# Nanobody variants against the 50S ribosomal protein L7ae

The target is the 50S ribosomal protein L7ae from an Oscillospiraceae bacterium.

Target sequence: MTCIRLWRSSSMQVNDREEKALRMLGLAAKAGRATVGVPLICAALQKGIAGKTPLLVLLAADASENTKKRITDRTAYYQVPLYRITANCARLALTVGKRDGAVAAVGVSEPDLARAMITLLK

Starting nanobody, numbered sequentially like the target: EVQLVESGGGLVQPGGSLRLSCAASGFTVSNYLMAWFRQAPGKEREGVSGIDEFAGVTYYADSVKGRFTISSDNAKNTVYLQMNSLRPEDTAVYYCARLAYYVEGGIVYATSAYWGKGTLVTVSS

A model of the two together, with the target as the first chain:
Amino acid sequence: MTCIRLWRSSSMQVNDREEKALRMLGLAAKAGRATVGVPLICAALQKGIAGKTPLLVLLAADASENTKKRITDRTAYYQVPLYRITANCARLALTVGKRDGAVAAVGVSEPDLARAMITLLK
Amino acid sequence: EVQLVESGGGLVQPGGSLRLSCAASGFTVSNYLMAWFRQAPGKEREGVSGIDEFAGVTYYADSVKGRFTISSDNAKNTVYLQMNSLRPEDTAVYYCARLAYYVEGGIVYATSAYWGKGTLVTVSS
């Protein structure tokens, strides 16, 4: 199945909803509730451990095409929602407390947080 | 094994109503984005409606808003499509699906699906 465009997820300004979701992510990262980086996300998806496996994955806008393909294929295989956000890798790194780094993707495994973020980012 | 079985299709006059059911087995419907698609003769399969009970979200194609309602019953592991004010252009085979998806730019994209075998809806005088 090729990618099929379905529906608009939001009629509200995307950036405002995204900023709110990123603030929630930052709090989760401080509490140790975020899976940071593509390798750790892919490993967590494969293991499927309750409470640790991502329920949602965010992908930065400027991730490389290889990174985008890898995370898209893995989240599709494990049936985990993927949100391609407008924030870049540098912003995502700052959000999760990586001062001079770049972060292409972050996974969220806490159910209440994942639900709240999906509602915002829909 | 993942199975989706649609029912409730049939022949109905314009302005009439039908309720489609999608009985799912092998997974819990409330954990996934569940959807109805339709395919009219000579046309591509199109998304009609979706429900993500985990997030509490529903979606509708513009052409069916206000006429169709998607819902689910977790006790029966079943998704429904209530179709009211039916029109001849609603004539199609209707398919239930469990979707993998991503969102980009405020738009939902399906990346893969498990499909039912479909149920025919004919709206004709």

Every structure and every outcome described here is computed; no experiment has yet checked any of them.

1. We begin in CDR1 with the swap Y32T, compared with the starting nanobody as the parent sequence. Predicted affinity increases. In the parent sequence, the binder's Y32 lies against Q79, in a loop of the target. The much smaller T32 makes only slight contact with that residue. So the modelled contact shrinks while the prediction improves, and the contacts alone don't explain why. T32 is carried forward into the parent sequence.

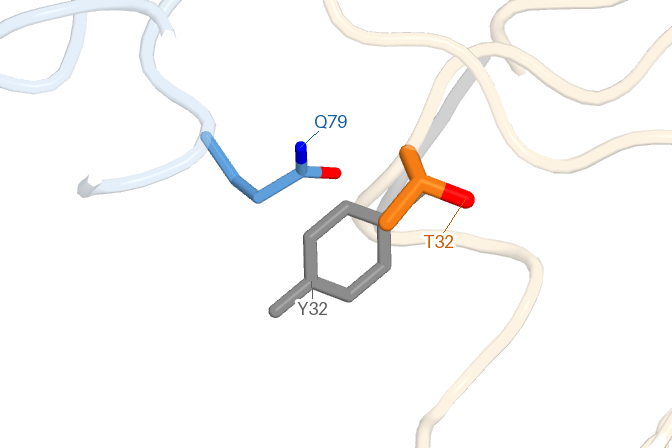
Close-up of Y32T beside the target's Q79, with the old side chain in gray, the new one in orange and the target's residues in blue. In every panel, a dashed line is a polar contact in that particular model; only those that persist from model to model count as bonds in the text.

2. The next swap is T111N, in CDR3. This variant is predicted to weaken binding, so T111 stays. In the parent sequence, T111 rests against M1, at the very start of the target. N111 reaches toward more of the target, with faint contacts to M1, C3, T72 and A76, but settles firmly against none of them. Perhaps the larger, more polar amide side chain is a poorer partner for M1 than the compact threonine.

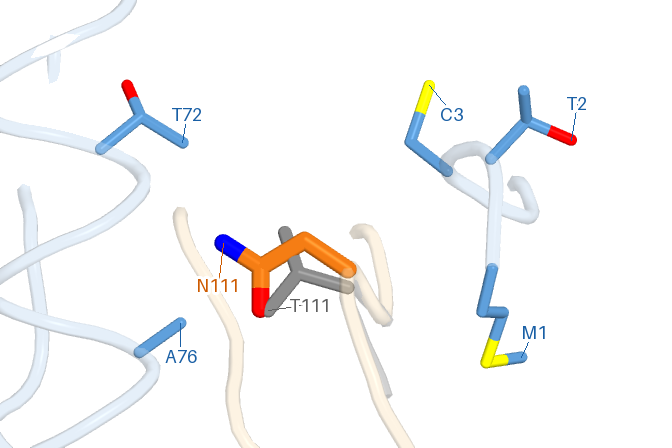
Close-up of T111N with the target's M1, T2, C3, T72 and A76.

3. Now Y102D, also in CDR3. Predicted affinity decreases sharply, and the parent sequence is unchanged. Y102 is a broad aromatic residue lying against the target's C3, L82 and R84. For D102 the model gives no placement we can trust, so its new contacts can't be read. A likely reason for the drop is the loss of the aromatic surface. An acid might have been expected to suit the positively charged R84, but any such attraction is evidently not enough in the prediction.

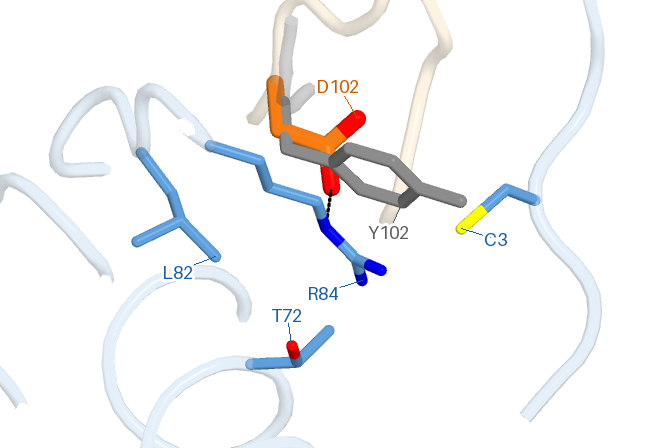
Close-up of Y102D with the target's C3, T72, L82 and R84.

4. Back at position 111, the swap is T111E. It is predicted to weaken binding severely, and threonine is kept. The contact with the target's M1 gives way to one with A76, on a helix. That brings the negative charge of E111 close to D73 of the target, which is also negative. Repulsion between the two is a reasonable explanation for such a large loss.

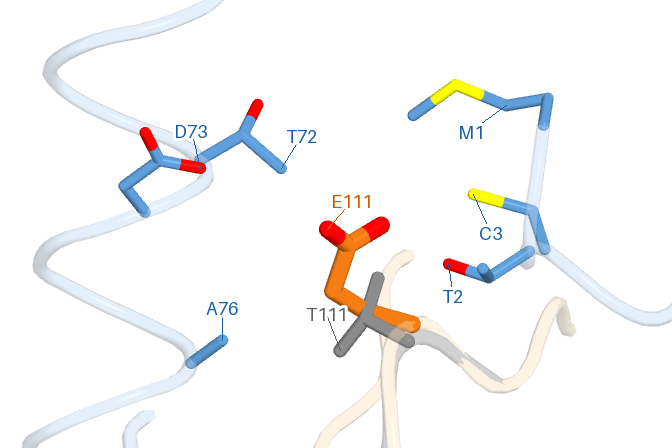
Close-up of T111E with the target's M1, T2, C3, T72, D73 and A76.

5. The fifth variant carries Y109M, in CDR3. Predicted affinity decreases, so Y109 remains. In the parent sequence, Y109 lies along R5, on a strand of the target. M109 keeps that contact and adds C3 and I4, while the binder's F54, away in CDR2, picks up the target's L55. More contacts, then, but a worse prediction. Methionine is flexible and has no aromatic ring, which may make it a weaker partner for the charged R5.

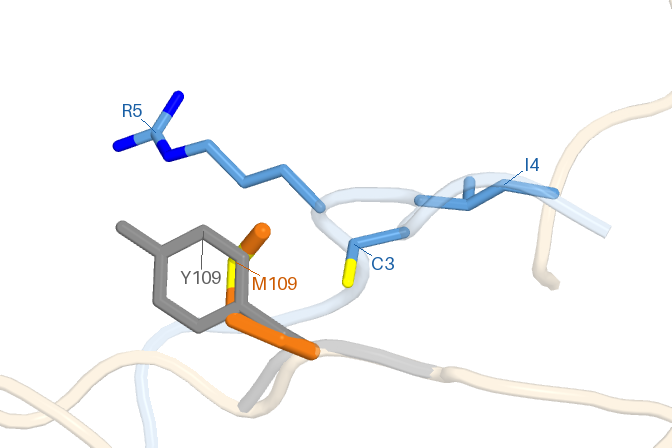
Close-up of Y109M with the target's C3, I4 and R5.

6. Position 111 again, this time with T111S. The predicted affinity holds about level, and the parent sequence stays as it was. S111 still rests against the target's M1, just as T111 does. Serine is small and carries a hydroxyl, like threonine, so the likeness in both chemistry and contact fits the flat result.

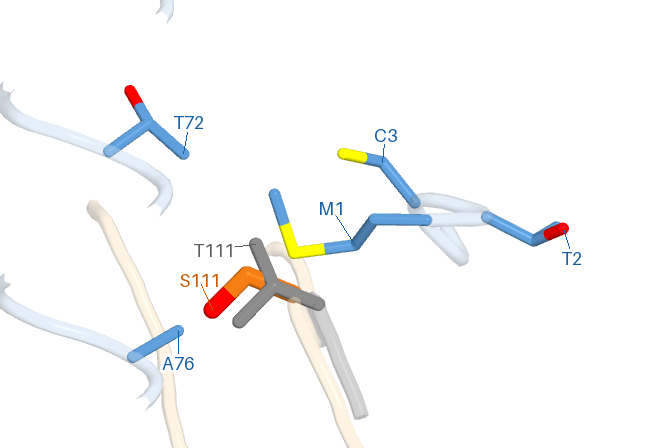
Close-up of T111S with the target's M1, T2, C3, T72 and A76.

7. With Y109W, one aromatic residue replaces another. This variant, too, is predicted to weaken binding, and Y109 stays in place. W109 still lies against the target's R5 and adds I4. Elsewhere, the backbone hydrogen bond from the binder's A55 to the target's T119 disappears from the model. An aromatic ring is therefore not sufficient here. Tryptophan's greater bulk may fit less well, though the local contacts don't show it.

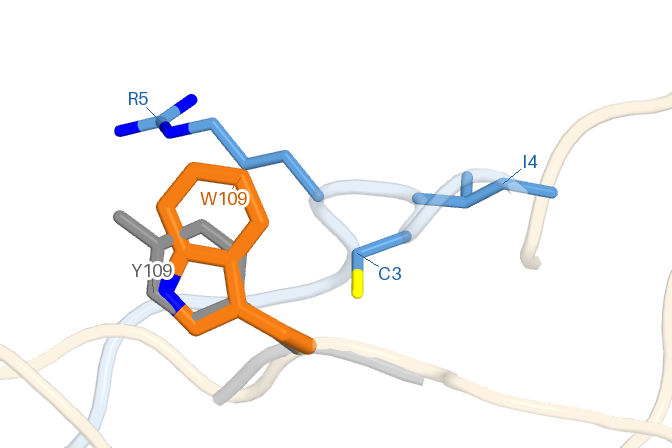
Close-up of Y109W with the target's C3, I4 and R5.

8. We move to the start of CDR2 for G50I. Predicted affinity decreases by a large margin, and glycine is retained. G50 has no side chain beyond a hydrogen and only grazes the target's W7. I50 packs against L6, but the binder's A110 loses its own contact with that same leucine. The model also gains a salt bridge from the binder's D52 to the target's K122, and new contacts from Y101 to K122. None of this rescues the prediction. The added bulk probably disturbs a close fit.

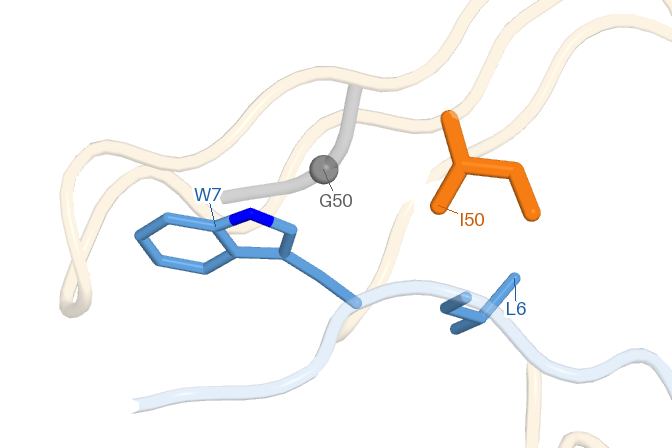
Close-up of G50I with the target's L6 and W7.

9. L33P is a swap in CDR1. It is predicted to weaken binding, and L33 is kept. Neither residue does much at the interface: L33 lightly touches the target's W7, and P33 lightly touches Q79 instead. The contacts offer little explanation. Proline does restrict the backbone, so a change in the loop's shape is one possibility.

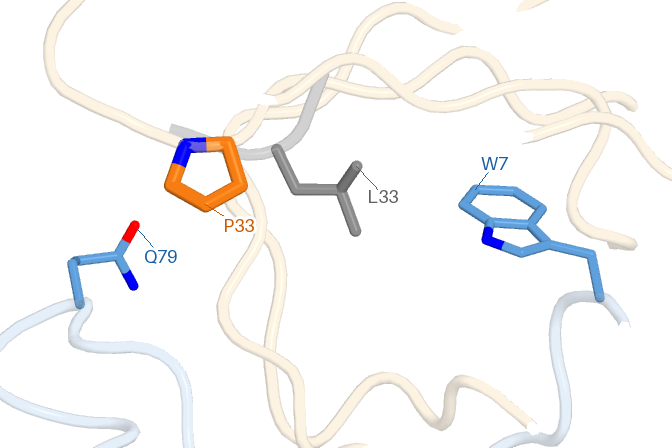
Close-up of L33P with the target's W7 and Q79.

10. In CDR3, the swap L99I leaves the predicted affinity essentially unchanged, so the parent sequence stands. L99 only brushes the target's L6, W7 and Q79, and I99 brushes L6 and Q79. The two side chains are equally greasy and the same size, which fits the result. The model does lose the backbone hydrogen bond from the binder's A55 to T119, with no clear penalty.

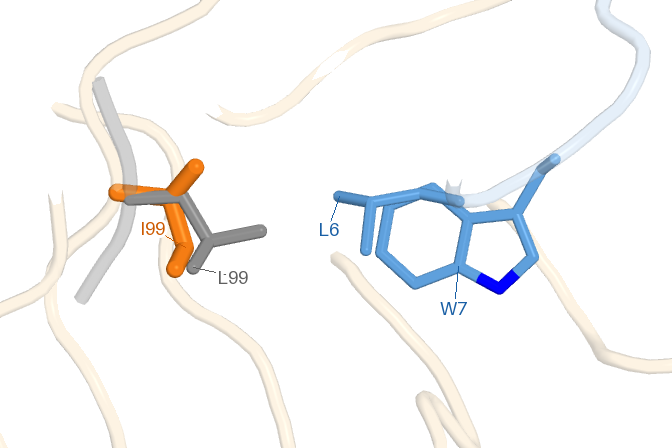
Close-up of L99I with the target's L6 and W7.

11. Glycine 50 returns, now as G50Q. Predicted affinity decreases, less severely than with isoleucine, and glycine stays. Q50 lies against the target's W7, while the binder's V108 loses its contact with that tryptophan. As before, D52 gains a salt bridge to K122 and Y101 moves against K122. A greasy and a polar side chain both fail here, which suggests that size is the shared problem.

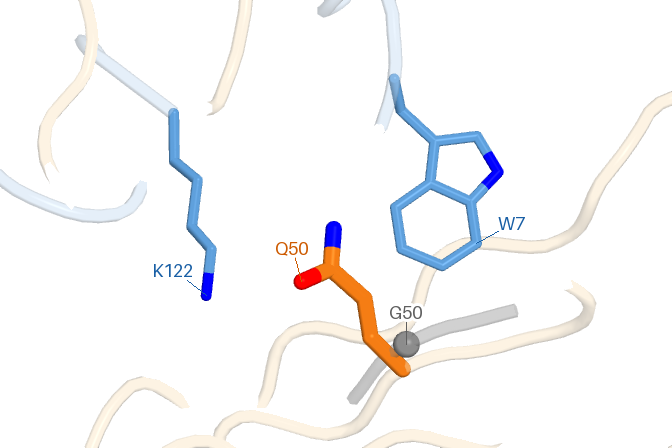
Close-up of G50Q with the target's W7 and K122.

12. A100V adds just two carbons in CDR3. Even so, it is predicted to weaken binding greatly, and A100 is retained. Alanine sits against the target's A76. Valine keeps that contact and adds Q79, while the binder's Y59 lets go of S9. The listed contacts don't account for so large a drop. Crowding at a tight spot is a plausible reading, no more.

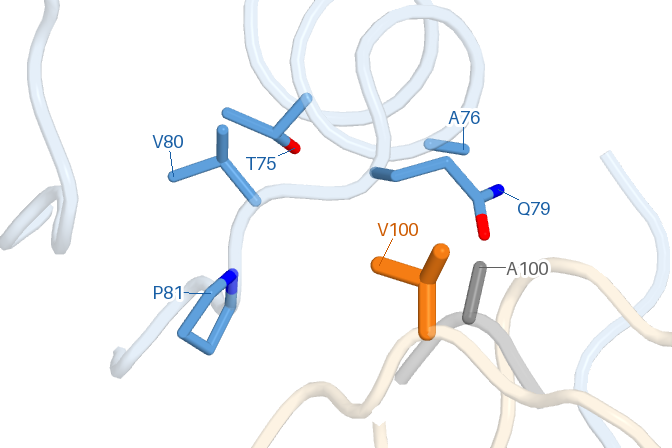
Close-up of A100V with the target's T75, A76, Q79, V80 and P81.

13. V108M, in CDR3, is predicted to strengthen binding, and M108 joins the parent sequence. V108 packs on the target's W7, and its backbone pairs with L6 and W7 on the edge of a strand. M108 preserves that backbone pairing and the contact with W7, and its longer side chain also covers L6. Extra greasy contact with a greasy pair of residues is the likely benefit.

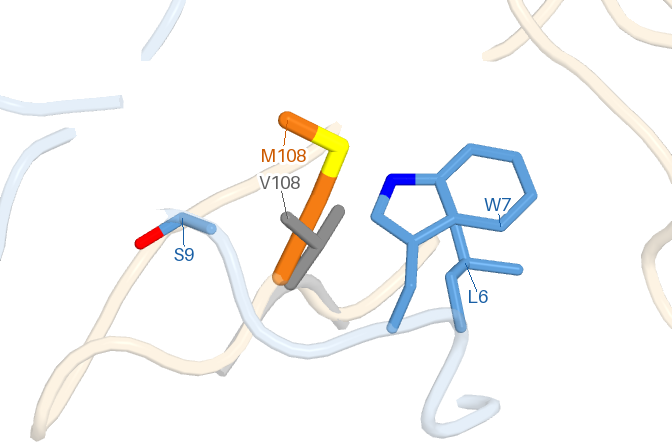
Close-up of V108M with the target's L6, W7 and S9.

14. Y109A strips position 109 back to a methyl group. Predicted affinity decreases heavily, and tyrosine is kept once more. Y109 packs on the target's R5, whereas A109 has only faint contacts with C3, I4, R5 and L6. Losing most of the side chain's surface probably explains the size of the fall, which is steeper than with methionine or tryptophan.

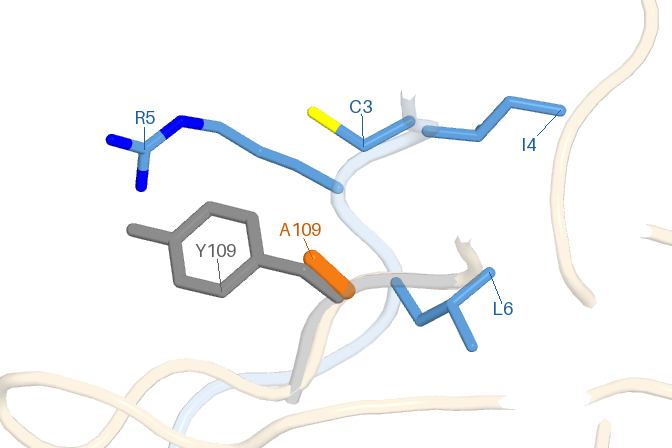
Close-up of Y109A with the target's C3, I4, R5 and L6.

15. In CDR2, the swap is D52Y. Predicted affinity increases by a wide margin, and Y52 is carried forward. D52 barely meets the target's I118. Y52 packs against both I118, on a helix, and P81, in a loop. Around it, the binder's V57 gains T119, T58 gains a backbone hydrogen bond to K122, and Y101 gains Y83. A broad aromatic side chain suits this greasy surface better than a small charged one, which is the likeliest source of the gain.

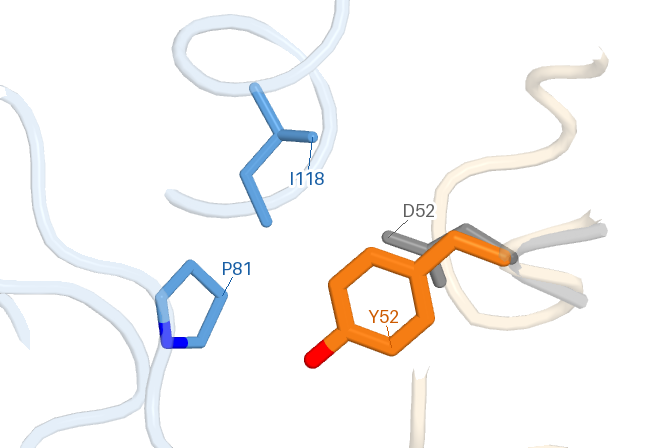
Close-up of D52Y with the target's P81 and I118.

The overall best is this last parent sequence, carrying Y32T, V108M and D52Y. It is predicted to bind far more strongly than the starting nanobody.

Best sequence: EVQLVESGGGLVQPGGSLRLSCAASGFTVSNTLMAWFRQAPGKEREGVSGIYEFAGVTYYADSVKGRFTISSDNAKNTVYLQMNSLRPEDTAVYYCARLAYYVEGGIMYATSAYWGKGTLVTVSS

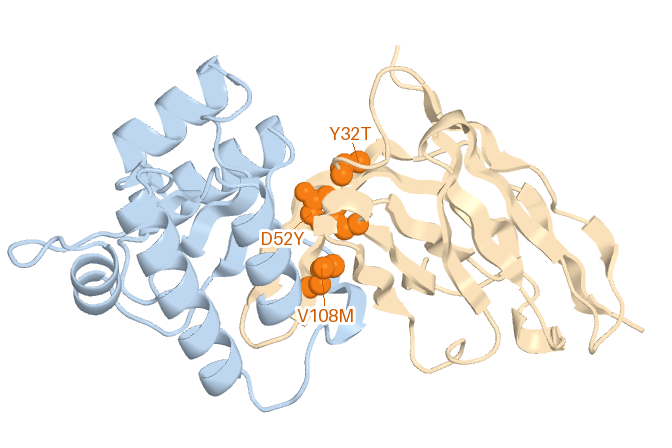
The whole complex, with the target in pale blue, the binder in pale orange, and the changed side chains T32, Y52 and M108 as orange spheres.

What does this target want from a binder? The predictions favor greasy or aromatic side chains over its exposed greasy patches: tyrosine at 52 for P81 and I118, and methionine at 108 for L6 and W7. Tyrosine should stay at 102, beside C3, L82 and R84, where aspartate fares very badly. It should also stay at 109, against R5, where methionine, tryptophan and alanine all do worse.

Small residues matter as well. Glycine at 50 and alanine at 100 are best left alone, since every larger side chain tried there is predicted to cost affinity. Position 111 favors a small hydroxyl residue, threonine or serine, beside M1, and an acid near D73 is to be avoided. Threonine is preferred to tyrosine at 32, for reasons the contacts leave open. Proline is best kept out of 33, while 99 accepts leucine or isoleucine.

One caution applies throughout: more contacts do not guarantee a better prediction. Y109M and G50I both gain some and still lose ground.